# Reading a Minibinder Interface on an HIT Domain-Containing Protein

The target is the HIT domain-containing protein from Lactobacillus rodentium.

Target sequence: MLIIPKEHYQTWFDIPEETQVQLIQLMNKAKQFLDQQYSPRGYQVFSHVGKIAGQKISHTHFHLVPVY

Starting binder, the first running best: GPSSAFADVVLSGRDPNGDPTVLAVMTPEVFPGKSERVRRLAQRVSDVAEEALEEGADADEVAEKVEEPAEELKEALEEEQ

The two are predicted to dock like this:
Amino acid sequence: MLIIPKEHYQTWFDIPEETQVQLIQLMNKAKQFLDQQYSPRGYQVFSHVGKIAGQKISHTHFHLVPVY
Amino acid sequence: GPSSAFADVVLSGRDPNGDPTVLAVMTPEVFPGKSERVRRLAQRVSDVAEEALEEGADADEVAEKVEEPAEELKEALEEEQ
């Protein structure tokens, strides 16, 4: 699952703190939804910061990945 | 808190004025035990979203661009229930 800010920011660290909080809040709601629908055993949460770390898209986002 | 624009495949967060601030897009790994068709449709939604972001789309534009493939995914999910 991709969690994406409305405005363009290159990396997570360029995102204003208020927007980071909104992203975290949406991630928490998305997790609650996935818990109810699919009951995953765990989650990976990450963002790729910089090309060497796997960033392919300049509009930053983070991943919520359910693990079954 | 934030309201959802699509219950099954796309979620959006909004500020108190109703303006979208964040978007969540479903990807293939979300759907355990589903067919290759469902996984391919979910991958298409993800690819459309990522391509739109690469082209400079904002969250509203991403939501608009994924609407058609997201509806196809939703229909496939309903058929496989």

Every structure and every verdict on binding in this document is computed; none is measured in the laboratory.

## 1. G13Q + E50Y

Problem: Is G13Q + E50Y, one replacement in the binder's first strand and one in its first helix, likely to be harmful to binding?

Solution: No, likely beneficial; the mutant is predicted to bind better and becomes the running best. G13 makes only slight contact with the target's L26, while Q13 hydrogen-bonds to the target's Q25. E50 rests against the target's I57; Y50 keeps that contact, adds L2 and hydrogen-bonds to H61. An aromatic ring with a polar hydroxyl plausibly suits this mixed patch better than a charged acid, but the two replacements are not separated here.

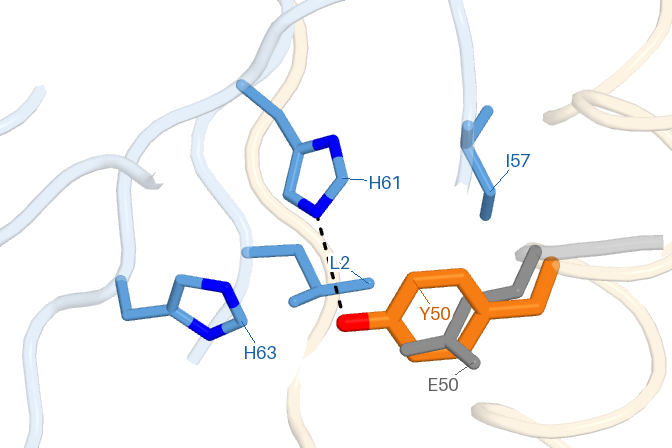
E50Y, with the old side chain in gray, the new one in orange and the target's L2, I57, H61 and H63 in blue. Here and below, any dashes link polar atoms that lie close in one sampled model; the text counts only contacts that most of the models share.

## 2. F6H

Problem: We would like to know, if possible, whether the F6H mutant, altered in the binder's N-terminal loop, should be considered a downgrade from the running best.

Solution: No, it is predicted to be essentially a lateral move, and the running best stays as it was. F6 lies against the target's F33, whereas H6 has no lasting contact with the target. Elsewhere, the binder's L11 gains contact with the target's A30. Perhaps that offsets the lost aromatic contact, though the model does not prove it.

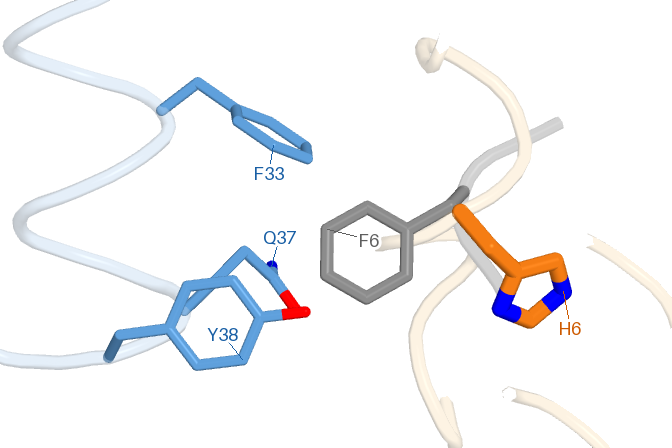
F6H, shown with the target's F33, Q37 and Y38.

## 3. V22A + V25W

Problem: Could V22A + V25W, two replacements in the binder's second strand, weaken the interaction with the target?

Solution: Unlikely; it should strengthen it by a large margin, and this mutant becomes the running best. V22 sits on the target's Q22, L23 and L26; the smaller A22 touches its surroundings only lightly. V25 pairs with the target's L2 through a backbone-backbone hydrogen bond. W25 keeps that pairing and lays its side chain over L2 and I4. The larger nonpolar surface at 25 is a likely contributor, but the gain belongs to the pair.

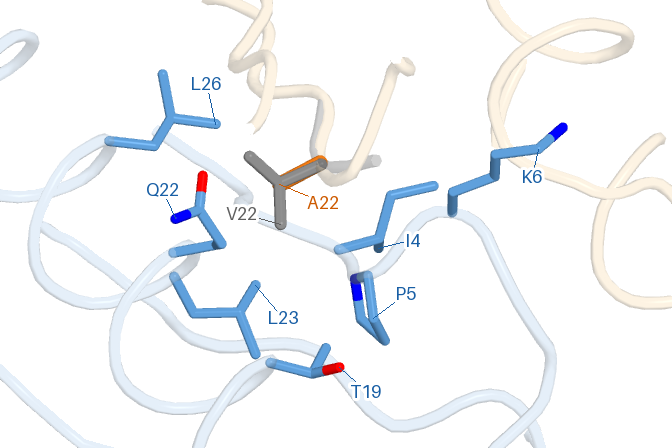
V22A, shown with the target's I4, P5, K6, T19, Q22, L23 and L26.

## 4. F6H

Problem: Does F6H, now placed on the updated running best, make this binder a weaker binder of the target?

Solution: No, a stronger one is predicted, and H6 is carried forward. In this background F6 has no steady contact with the target, and H6 only grazes the target's F33. So slight a change in contacts does not explain the gain. The same replacement looks neutral in the earlier background, which shows that a verdict can depend on the rest of the binder.

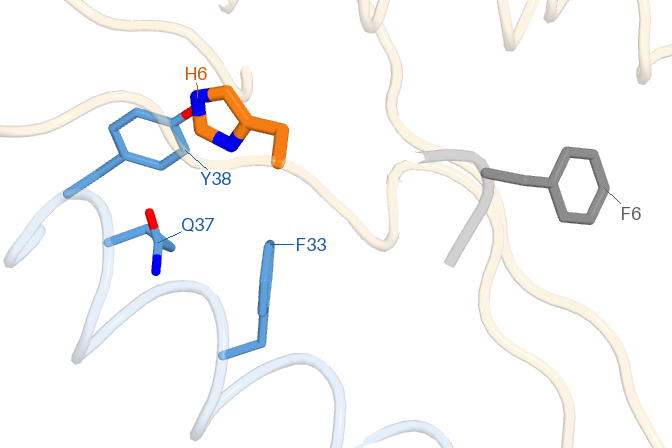
F6H, with the old binder laid onto the new pose, beside the target's F33, Q37 and Y38.

## 5. E29A + V30F

Problem: Is E29A + V30F, a double replacement in the loop after the binder's second strand, likely to be harmful to binding?

Solution: Yes, likely very harmful, so the running best is unchanged. E29's side chain hydrogen-bonds to the backbone of the target's M1. V30 nestles against M1, Y38 and P66, and its own backbone hydrogen-bonds to Y68. The mutant's placement is too uncertain for new contacts to be read. Alanine cannot supply E29's side-chain hydrogen bond, which may matter, but the blame cannot be divided between the two.

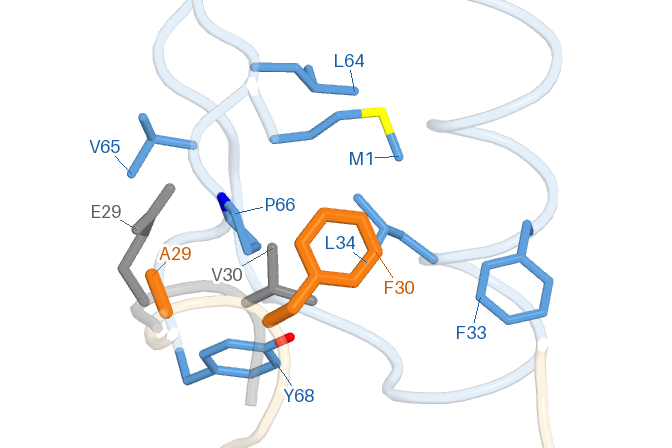
E29A and V30F, shown with the target's M1, F33, L34, L64, V65, P66 and Y68.

## 6. E29P + A59K

Problem: We would like to know, if possible, whether the E29P + A59K mutant, altered in that same loop and in the binder's second helix, should be considered a downgrade from the running best.

Solution: Yes, a steep downgrade by prediction, and it is set aside. E29 again offers its hydrogen bond to the M1 backbone, which proline's side chain cannot make. A59 touches the target's I4 and K6 and shares a backbone-backbone hydrogen bond with K6. Lysine there would bring a second positive charge near K6, a plausible source of repulsion. The model gives no reliable placement for the mutant, so neither idea can be checked.

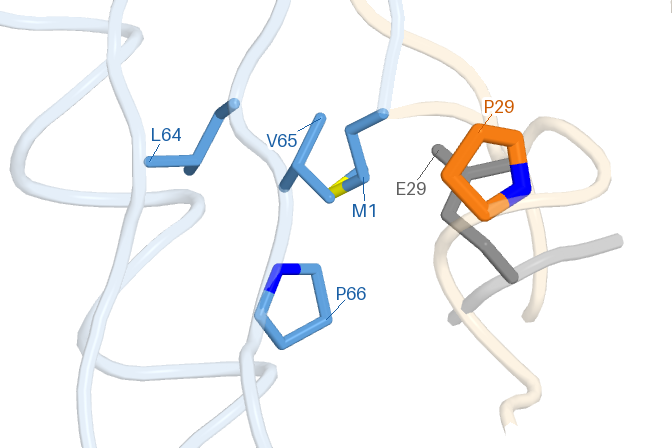
E29P, shown with the target's M1, L64, V65 and P66.

## 7. P20L

Problem: Could P20L, in the loop leading into the binder's second strand, weaken the interaction with the target?

Solution: Unlikely; it should strengthen it, and L20 joins the running best. P20 rests on the target's K6, while L20 makes only glancing contact with it. Nearby, the binder's A22 gains contact with the target's L26. These small shifts do not clearly account for the predicted improvement.

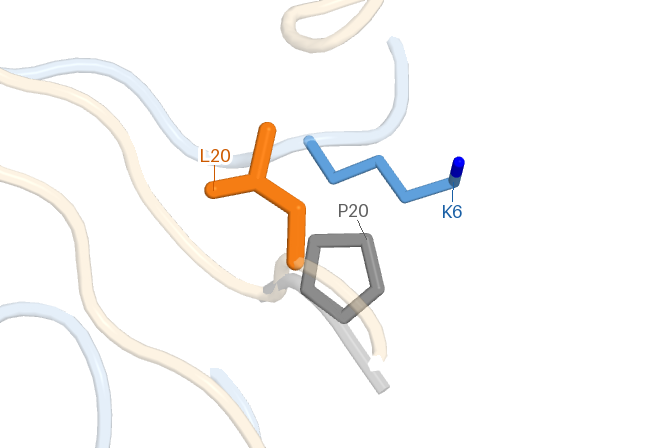
P20L, shown with the target's K6.

## 8. L23I + V30F

Problem: Does L23I + V30F, pairing a second-strand replacement with one in the following loop, make this binder a weaker binder of the target?

Solution: Yes, far weaker by prediction; the running best stands. I23 preserves what L23 does, both the backbone-backbone hydrogen bond and the side-chain contact with the target's I4. The larger change is at 30: V30 touches M1, Y38 and P66 and hydrogen-bonds through its backbone to Y68, whereas F30 meets M1 and L34 instead. The bulkier ring may fit poorly in that spot, though the L23I share remains unknown.

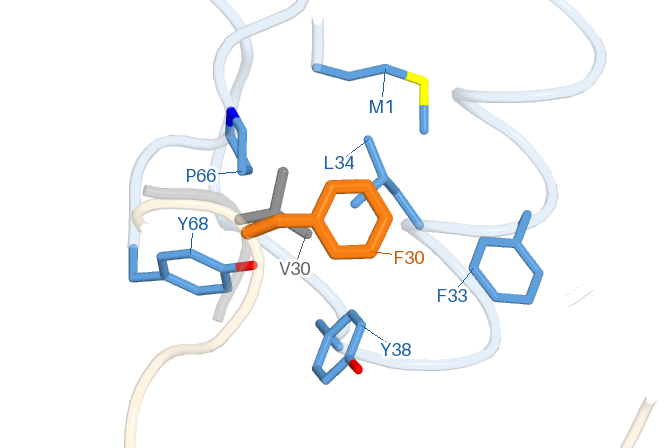
V30F, shown with the target's M1, F33, L34, Y38, P66 and Y68.

## 9. Q13Y + P32L

Problem: Is Q13Y + P32L, one replacement in the binder's first strand and one in a loop, likely to be harmful to binding?

Solution: Yes, likely very harmful, and the running best is kept. Q13 hydrogen-bonds to the target's Q22, Q25 and K29 and also covers Q22 and L26; Y13 retains only L26. P32 lies against Y38 and Y68, but L32 finds no lasting partner. The binder also settles differently on the target. Losing polar partners at 13 probably costs something, but the two replacements cannot be told apart.

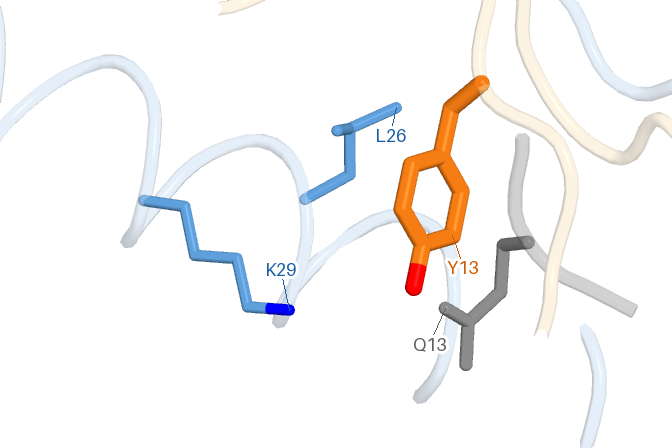
Q13Y, with the old binder laid onto the new pose, beside the target's L26 and K29.

## 10. A22F

Problem: We would like to know, if possible, whether the A22F mutant, altered in the binder's second strand, should be considered a downgrade from the running best.

Solution: Yes, a downgrade is predicted, so A22 remains. A22 touches the target's L23 and L26. F22 reaches many more residues: I3, I4, P5, T19, Q22 and L23. Yet the binder's L23 loses its contact with I4, and its L11 loses M1. The likely lesson is that a large ring here disturbs its neighbors, and more contact does not guarantee a better interface.

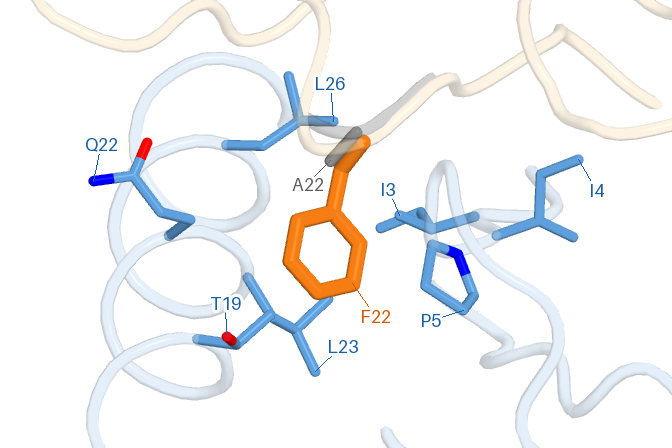
A22F, shown with the target's I3, I4, P5, T19, Q22, L23 and L26.

## 11. F31Y + D58V

Problem: Could F31Y + D58V, replacements in two separate binder loops, weaken the interaction with the target?

Solution: Unlikely; it should stay similar, and the running best does not change. Y31 keeps F31's contact with the target's Y38. D58 forms a salt bridge with K6 but also sits near the like-charged E7; V58 touches both only faintly. Losing an attraction and a repulsion together may roughly cancel, although the pair is tested only as a unit.

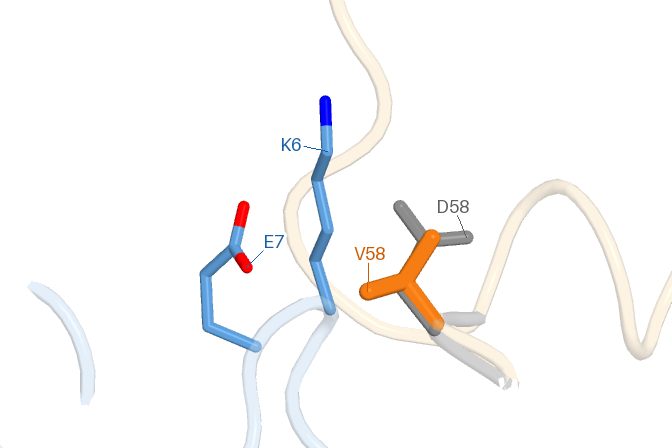
D58V, shown with the target's K6 and E7.

## 12. W25M + E29L

Problem: Does W25M + E29L, spanning the binder's second strand and the loop after it, make this binder a weaker binder of the target?

Solution: Yes, much weaker by prediction, and neither replacement is kept. M25 holds the backbone pairing with the target's L2 and still touches its side chain, but loses W25's contact with I4. L29 leans on V65 and gives up E29's hydrogen bond to the M1 backbone. Less aromatic cover and a lost polar link are both plausible causes, with no way to rank them.

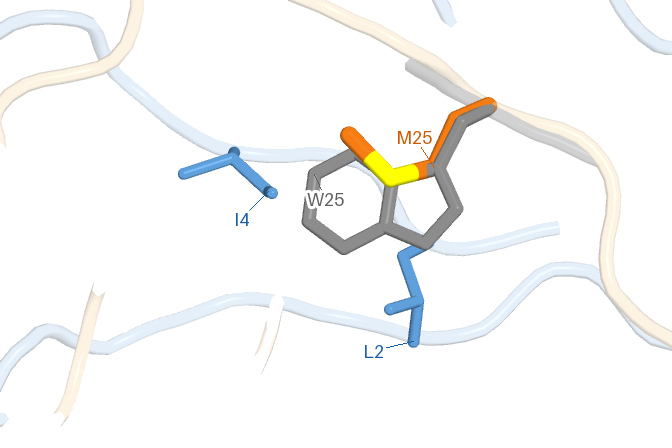
W25M, shown with the target's L2 and I4.

## 13. P2W + V30F

Problem: Is P2W + V30F, combining a replacement near the binder's N-terminus with one in the loop after strand two, likely to be harmful to binding?

Solution: Yes, likely very harmful; the running best holds. P2 has no steady contact, whereas W2 covers the target's L26, K29 and A30. F30 keeps all of V30's contacts, including the backbone hydrogen bond to Y68, and adds L34. Meanwhile, the binder's Q13 loses its hydrogen bonds to Q22 and Q25. The bulky W2 may disturb that polar cluster, but its effect is not isolated.

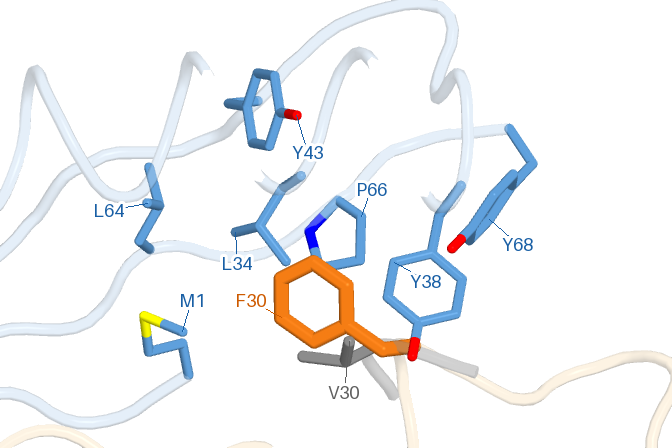
V30F, shown with the target's M1, L34, Y38, Y43, L64, P66 and Y68.

## 14. L23F + A59L

Problem: We would like to know, if possible, whether the L23F + A59L mutant, altered in the binder's second strand and second helix, should be considered a downgrade from the running best.

Solution: Yes, a severe downgrade by prediction, so both original residues stay. F23 keeps the backbone pairing with the target's I4 but loses L23's side-chain contact there. L59 still touches I4 and K6, without A59's backbone-backbone hydrogen bond to K6. Added bulk may be hard to accommodate at one or both positions.

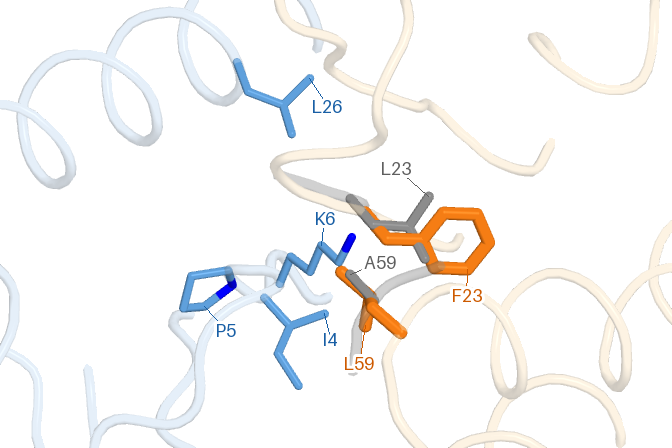
L23F and A59L, shown with the target's I4, P5, K6 and L26.

## 15. T27H

Problem: Could T27H, in the loop just after the binder's second strand, weaken the interaction with the target?

Solution: Yes, it likely weakens it, and T27 is retained. T27's side chain hydrogen-bonds to the M1 backbone and touches both M1 and L2; H27 keeps only L2. The binder's E29 loses its own hydrogen bond to the M1 backbone as well. Losing these polar links probably explains at least part of the decline.

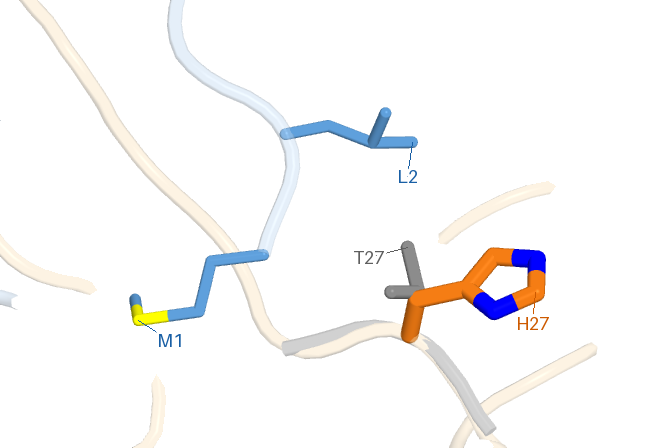
T27H, shown with the target's M1 and L2.

## 16. Q13T

Problem: Does Q13T, in the binder's first strand, make this binder a weaker binder of the target?

Solution: Yes, weaker by prediction, and the running best keeps Q13. Q13 hydrogen-bonds to the target's Q22, Q25 and K29; T13 retains only contact with L26. The binder's T21 also loses its hydrogen bond to Q22. Threonine is polar but shorter, so it probably cannot serve the same partners.

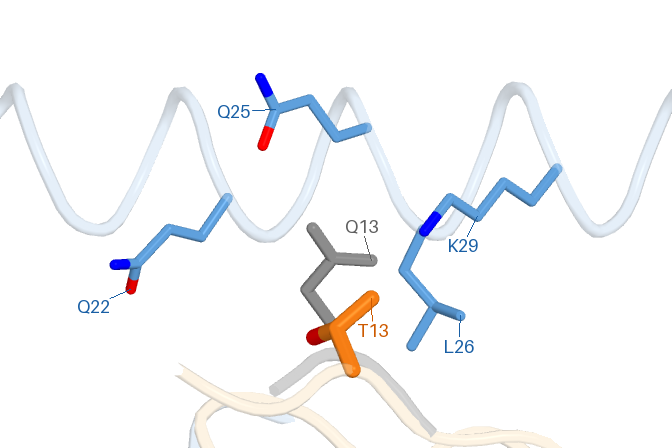
Q13T, shown with the target's Q22, Q25, L26 and K29.

## The overall best

The overall best is the running best from P20L onward. It carries F6H, G13Q, P20L, V22A, V25W and E50Y, and is predicted to bind far better than the starting binder.

Final binder: GPSSAHADVVLSQRDPNGDLTALAWMTPEVFPGKSERVRRLAQRVSDVAYEALEEGADADEVAEKVEEPAEELKEALEEEQ

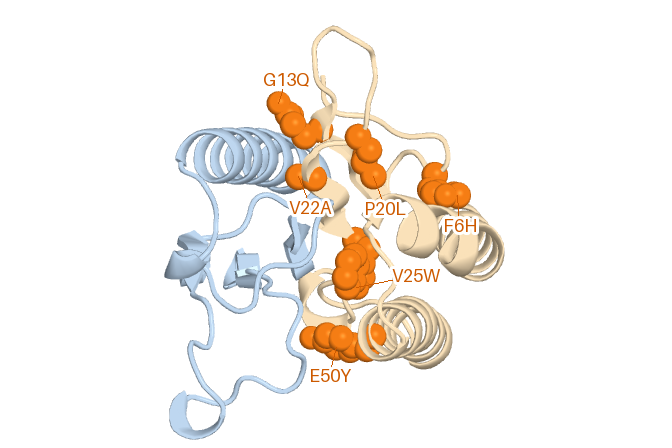
The whole final complex, with the target in pale blue, the binder in pale orange and the side chains that differ from the start as orange spheres.

## What this target wants from a binder

The predictions favor a binder whose second strand pairs with the target's L2, I4 and K6 through its backbone. Along that strand, they favor a small residue at 22, since A22F alone is worse. They favor leucine at 23 and tryptophan at 25, though every alternative there is tested alongside another replacement.

At 13, a long polar side chain that can reach Q22, Q25 and K29 looks best: threonine alone is worse, and tyrosine fails in a pair. At 50, tyrosine suits the patch of L2, I57 and H61, although its benefit is never separated from that of G13Q.

Around M1, the predictions favor T27 and E29, whose side chains both hydrogen-bond to its backbone. T27H is worse alone; alanine, proline and leucine at 29 all appear in much worse pairs. It also seems wise to avoid phenylalanine at 30, and lysine or leucine at 59, with the same caution about pairs.

Positions 6 and 20 accept histidine and leucine, with gains the contacts do not explain. Position 58 may tolerate change. Above all, judge a new side chain by what its neighbors keep, as well as by what it touches.